# Antibody Fv variants against a Secundilactobacillus DUF4828 protein

The target was a DUF4828 domain-containing protein from Secundilactobacillus.

Target sequence: MKNGQSFFRDFLPKQKHTKQSKKVSPIIFVGSWQLQLSDNARIHSLVIGPDLTVNIDHRTIPAQVESLTSDSLVLLDHYGYHITIQADNDVPVQLFDEADDVYYVISPVQDQ

Starting Fv, numbered sequentially along each chain: VH: QVQLVQSGAEVKKPGSSVKVSCKASGGSFSNHITHWVRQAPGQGLEWMGGILAKVDYTDYNQRFKGRVTITADESTSTAYMELSSLRSEDTAVYYCARLPSGLYGDPSSSYWGQGTLVTVSS VL: DIVMTQTPLSLSVTPGQPASISCRSSQSLLDIGGRTFLHWYLQKPGQSPQLLIYFASNRASGVPDRFSGSGSGTDFTLKISRVEAEDVGVYYCMQSLQFPYTFGQGTKLEIK

Modelled complex:
Amino acid sequence: MKNGQSFFRDFLPKQKHTKQSKKVSPIIFVGSWQLQLSDNARIHSLVIGPDLTVNIDHRTIPAQVESLTSDSLVLLDHYGYHITIQADNDVPVQLFDEADDVYYVISPVQDQ
Amino acid sequence: QVQLVQSGAEVKKPGSSVKVSCKASGGSFSNHITHWVRQAPGQGLEWMGGILAKVDYTDYNQRFKGRVTITADESTSTAYMELSSLRSEDTAVYYCARLPSGLYGDPSSSYWGQGTLVTVSS
Amino acid sequence: DIVMTQTPLSLSVTPGQPASISCRSSQSLLDIGGRTFLHWYLQKPGQSPQLLIYFASNRASGVPDRFSGSGSGTDFTLKISRVEAEDVGVYYCMQSLQFPYTFGQGTKLEIK
């Protein structure tokens, strides 16, 4: 139910008052995250390594990095489909799987 | 197969800079991270940093505290490592390499350049 | 930084005898995605390092089956079932779980 806001975000100008002169760091994407289709849907694991490899549910996605910006990471899989990871306020919030035409919500792993 | 060929040995004075090149041939360059690793005489291996040229993603070992700059030229399939403010302890062989990555299906493409000796004479 | 500790630092072996090299990491190298980011290299005299074992236990292409790797978590072992003259050199473990990538101190193997 929760992913309609992603289209609306794509139309808004990004306003970052302090980051314009600095090189973008992909560190905001790197880490362990959770994926869900909606609130209360089944949780999948998402791991993004320092080399920007993507692992979903213990399987590394065969893909290469297509683009990287301050708020997006785009991978091109071996079948020619894109996986797009969007961030908001330096936190990943959404994954779009082009192959299945599906949006996932990204949230932090509850971790000790 | 894929080869990484580095520029030749250099002799430098303390306080100067050195820029080592690493040309990739026989395969893809921009979609793989080019890493830089050094080895002082008789010592072990030390990772310095790396670059993913496709998206100009770089990261550095904080041990070098801003003295290292890694760049790439996709049109020539060449990575560069520049080390500034050279000291005698920077005397080492500098390698470029492809190291095992999290990418499934390409761990066998781990390759090293021949090494570049940089001597910083006091 | 993840500290990698190798033992022994030097090893002298009679040809045909087995050898075993240990590597210990200061934290687990097992990623949440189920892979162990530990690799072994051999640097033969006067040469660049060459990959022997990747992800703890997989032999790189062209590496003889007398080389094997094992372990998980923080404790890893490289075994050579029968040492041959061409096995002389310095063996390094390396972690690629996180930047900076780090190496063990090296284990020099010599023929007795």

All structures and binding effects described here were computed, not measured.

## Trial 1: VL Phe99Leu

VL Phe99, in CDR-L3, rested against target Pro50. Predicted affinity with leucine was compromised, so the starting design remained the reference. The variant could not be placed reliably on the target. Aromatic faces often stack well on proline rings, and leucine may have been a poor stand-in.

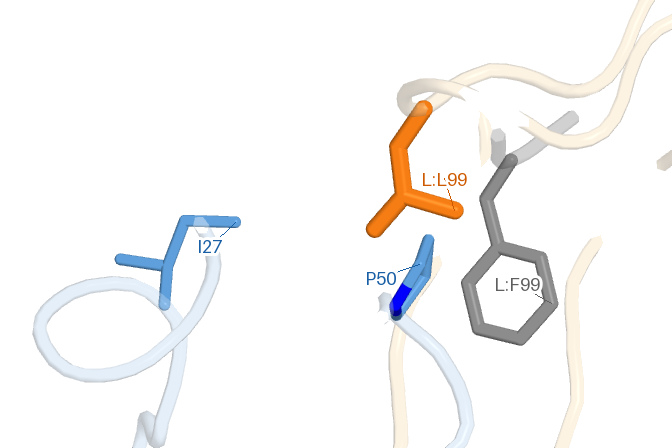
VL Phe99Leu, with the old side chain in gray, the new one in orange, and target Ile27 and Pro50 in blue. Throughout, dashed lines are the polar contacts of just the one model drawn; only those that persist from model to model count as bonds in the text.

## Trial 2: VL Ile32Thr

VL Ile32, in CDR-L1, lay against target Ser32 and Val47. Modeling suggested that the binder roughly retained its affinity, and the reference was unchanged. Threonine only grazed those residues and target His58, but in a shifted pose VH Tyr57 reached target Leu68 and VH Tyr104 reached target Gln64. These gains may have offset the looser packing.

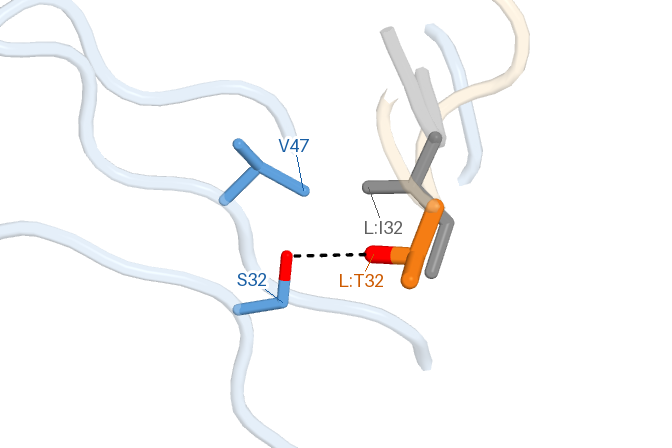
VL Ile32Thr beside target Ser32 and Val47.

## Trial 3: VH Thr58Tyr

VH Thr58, in CDR-H2, hydrogen-bonded to target Lys23. The variant's predicted affinity increased, and it became the reference. Tyrosine gave up that bond and merely brushed target Lys22, while neighboring VH Tyr57 gained contact with target Leu68. The benefit may therefore have been indirect, through better seating of the loop.

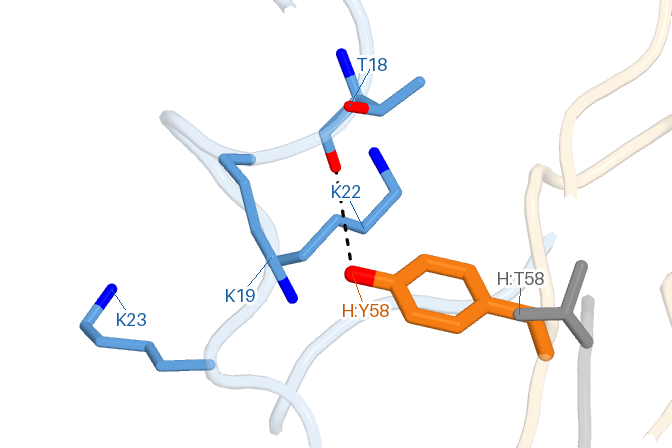
VH Thr58Tyr with target Thr18, Lys19, Lys22 and Lys23.

## Trial 4: VL Phe99Ile

Isoleucine replaced the VL ring that sat on target Pro50. Binding dropped, per the model. Isoleucine still met Pro50, and VH Tyr104 gained packing with target Pro62 and Ala63 plus a hydrogen bond to target His78, while VL Ile32 lost target Ser32. The added contacts apparently did not make up for what was lost.

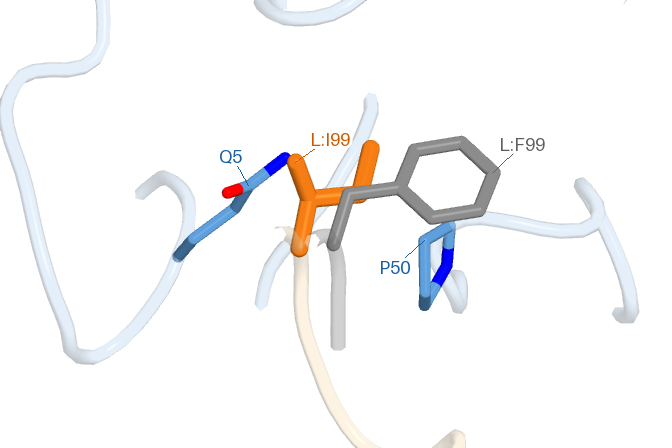
VL Phe99Ile near target Gln5 and Pro50, with the old binder laid onto the new pose.

## Trial 5: VH Lys54Val

VH Lys54, in CDR-H2, skimmed target Gln64, Val65 and Glu66. Valine compromised the predicted affinity. The pose moved, and valine kept only a faint contact with Val65. Lysine's positive charge may have complemented Glu66, an attraction that needs no tight packing.

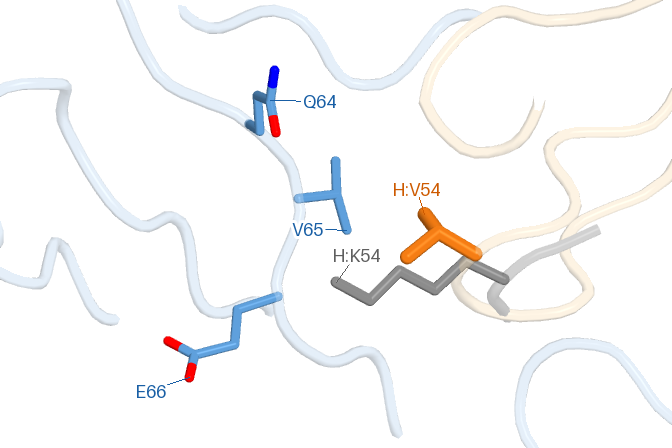
VH Lys54Val alongside target Gln64, Val65 and Glu66.

## Trial 6: VH Leu103Lys

VH Leu103, in CDR-H3, leaned on Thr53 in a target strand. Modeling suggested that the binder lost affinity upon this substitution. Lysine still contacted Thr53, though the pose changed. Partly burying a charge where leucine had been probably carried a desolvation cost.

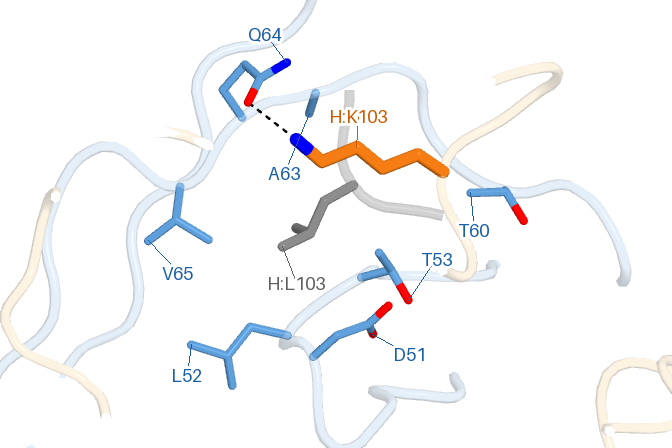
VH Leu103Lys among target residues including Asp51, Leu52 and Thr53.

## Trial 7: VH Tyr57Leu

VH Tyr57, in CDR-H2, nestled against target Pro26, Leu52 and Leu68 and hydrogen-bonded to the backbone of target Pro50. The variant's predicted affinity decreased sharply. No dependable pose emerged, but leucine lacks both the broad ring and the hydroxyl, so it probably sacrificed packing and the hydrogen bond together.

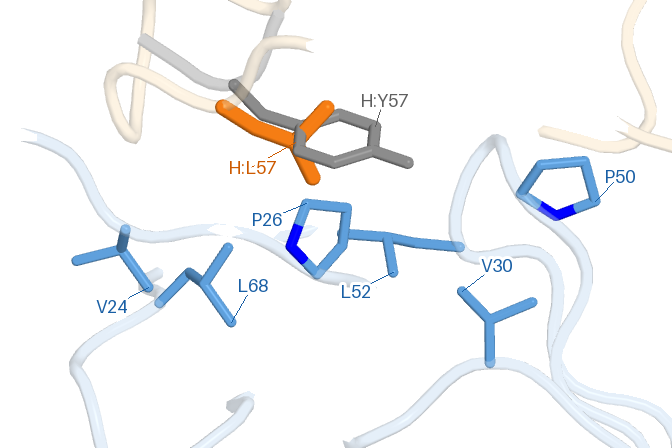
VH Tyr57Leu with target residues including Pro26, Pro50, Leu52 and Leu68.

## Trial 8: VH Leu52Val

Valine was tried at VH Leu52, a CDR-H2 residue touching target Val65. Binding fell steeply, per the model. The binding geometry was too uncertain to read contacts from. Valine is shorter and branches closer to the backbone, so it may have failed to reach the target strand or disturbed the loop.

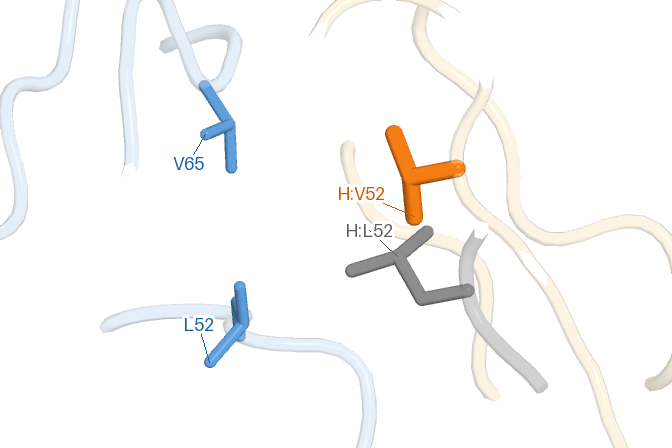
VH Leu52Val with target Leu52 and Val65.

## Trial 9: VL Phe99Met

This substitution put a flexible side chain where VL Phe99 met target Pro50. Affinity was again predicted to be compromised. Methionine preserved the contact, as isoleucine had. Together with the leucine result, this suggested that the position needed a flat aromatic surface as well as hydrophobicity.

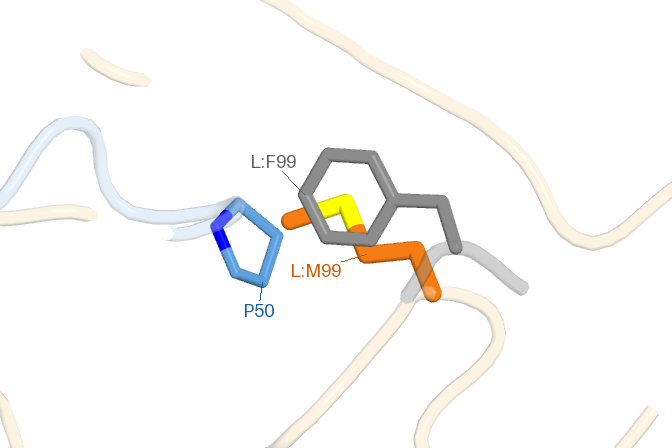
VL Phe99Met next to target Pro50.

## Trial 10: VL Tyr101Phe

VL Tyr101, in CDR-L3, also bordered target Pro50. Modeling suggested that removing its hydroxyl cost the binder affinity. Phenylalanine kept the ring against Pro50, so the contacts did not explain the loss.

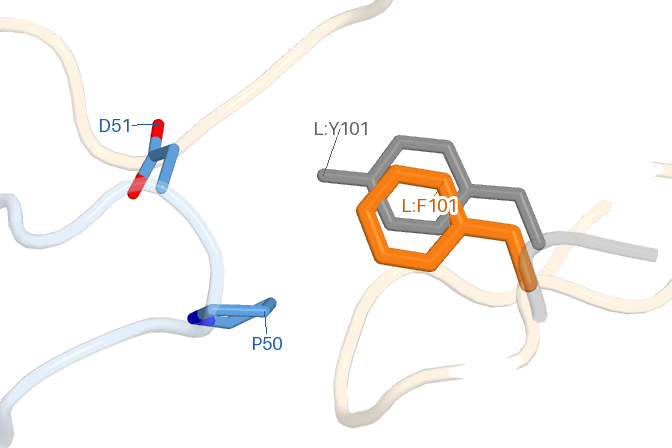
VL Tyr101Phe near target Pro50 and Asp51.

## Trial 11: VH Tyr104Gly

In the reference, VH Tyr104 of CDR-H3 made only glancing contact with target Ala63 and Gln64. The glycine variant's predicted affinity increased, making it the new reference. VH Gly104 formed a backbone-to-backbone hydrogen bond with Ala63. Shedding a bulky, little-used side chain likely gave the main chain the room and flexibility to approach the target strand.

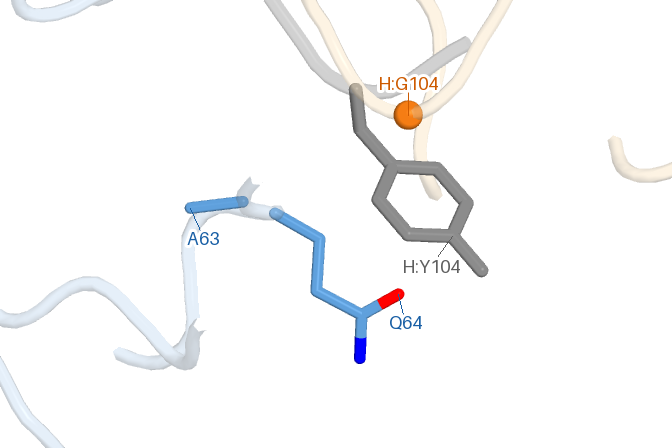
VH Tyr104Gly beside target Ala63 and Gln64.

## Trial 12: VL Phe99Ile

Isoleucine was tried on the updated reference, where VL Phe99 still lay on target Pro50. Binding dropped heavily, per the model. Unlike in trial 4, no trustworthy pose was found. Contacts made by VH Tyr104 may have cushioned the substitution then, and that side chain was now gone.

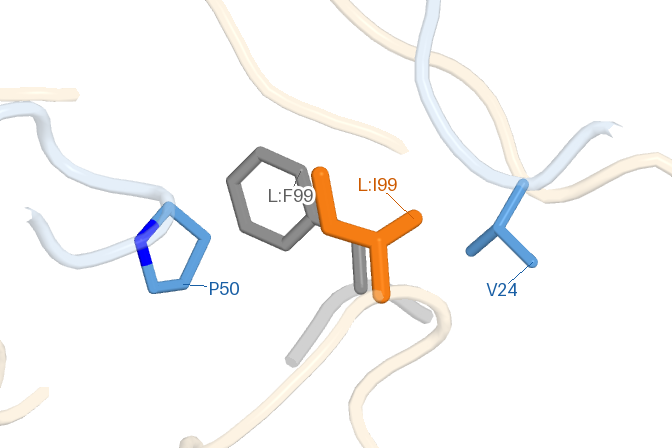
VL Phe99Ile near target Val24 and Pro50, with the variant laid onto the earlier design's pose.

## Trial 13: VL Arg35Asn

VL Arg35, in CDR-L1, hydrogen-bonded to target Thr60. Predicted affinity improved with asparagine, and this variant became the reference. The bond disappeared, leaving light contacts with target Asn55 and Thr60, which did not account for the gain. Possibly a short, neutral side chain was cheaper to accommodate than a long, charged one.

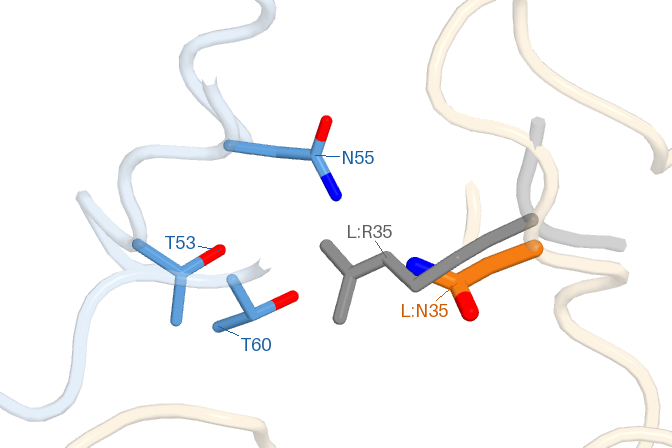
VL Arg35Asn with target Thr53, Asn55 and Thr60.

## Trial 14: VL Asp31Thr

VL Asp31, in CDR-L1, scarcely reached target Val47. Modeling suggested that the binder lost affinity with threonine. The new residue settled against Val47 and VL Gly33 gained a main-chain hydrogen bond with target His58, but VL Ile32 lost its own hold on Val47. That exchange was probably unfavorable.

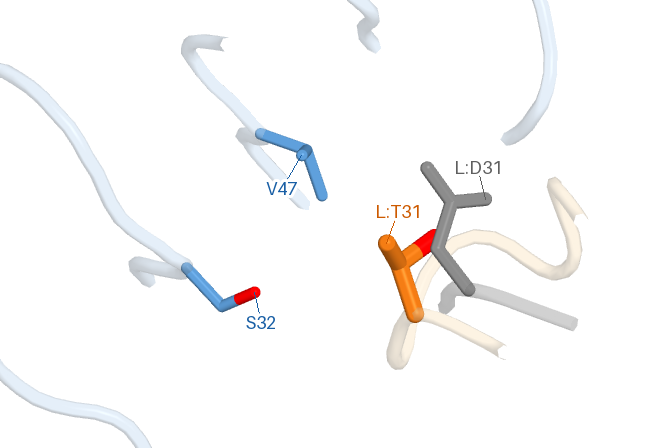
VL Asp31Thr near target Ser32 and Val47.

## Trial 15: VL Asp31Glu

Glutamate kept the charge but lengthened VL Asp31, which sat at the fringe of target Val47. The variant's predicted affinity decreased. Glutamate engaged Val47 and VL Asn35 hydrogen-bonded to target Thr60, while VL Ile32 lost both target Ser32 and Val47. As with threonine, closer contact here seemed to come at the neighbor's expense.

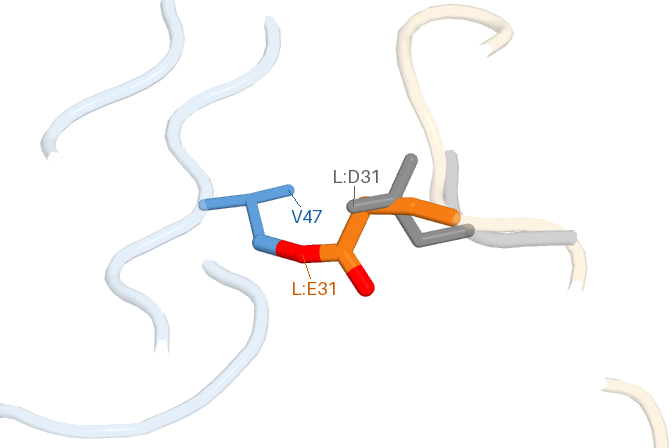
VL Asp31Glu beside target Val47.

## The best design and what the predictions favored

The best variant came from trial 13 and carried VH Thr58Tyr + VH Tyr104Gly + VL Arg35Asn. Its predicted binding ranked far above that of the start, and its interface was modeled with confidence.

Final Fv: VH: QVQLVQSGAEVKKPGSSVKVSCKASGGSFSNHITHWVRQAPGQGLEWMGGILAKVDYYDYNQRFKGRVTITADESTSTAYMELSSLRSEDTAVYYCARLPSGLGGDPSSSYWGQGTLVTVSS VL: DIVMTQTPLSLSVTPGQPASISCRSSQSLLDIGGNTFLHWYLQKPGQSPQLLIYFASNRASGVPDRFSGSGSGTDFTLKISRVEAEDVGVYYCMQSLQFPYTFGQGTKLEIK

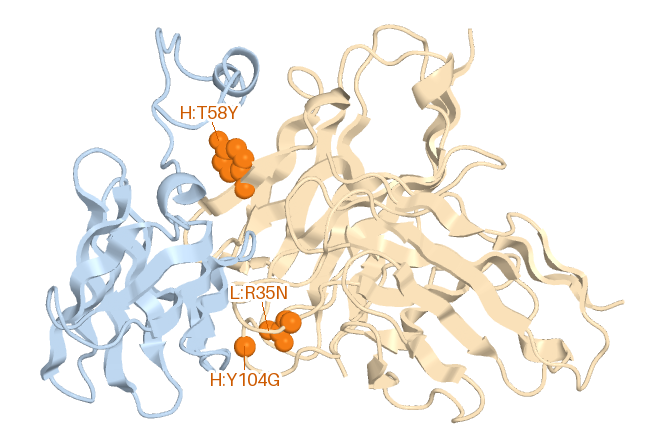
The whole final complex, with the target in pale blue, the binder in pale orange, and side chains that differ from the start as orange spheres.

CDR-H2 carried much of the hydrophobic interface. VH Tyr57 contacted target Pro26, Pro50, Leu52 and Leu68 and bonded to the Pro50 backbone. VH Leu52 and Val55 shared target Val65, and VH Tyr58 now lay against target Lys23. Elsewhere, VH Leu103 covered target Thr53, VL Phe99 met target Pro50, and VL Ile32 met target Ser32 and Val47. Hydrogen bonds linked VH Asn31, Ser101 and Gly104 to target Gln64, Asp51 and Ala63, respectively.

The predictions most strongly favored keeping tyrosine at VH 57, leucine at VH 52 and the aromatic ring at VL 99. They also preferred tyrosine at VH 58, glycine at VH 104 and neutral asparagine at VL 35, while VL 32 tolerated threonine. They disfavored lysine at hydrophobic VH 103, valine in place of charged VH Lys54, loss of the VL Tyr101 hydroxyl, and replacements for VL Asp31 that loosened VL Ile32. Extra contacts alone were a poor guide, since several variants gained them and still lost predicted affinity.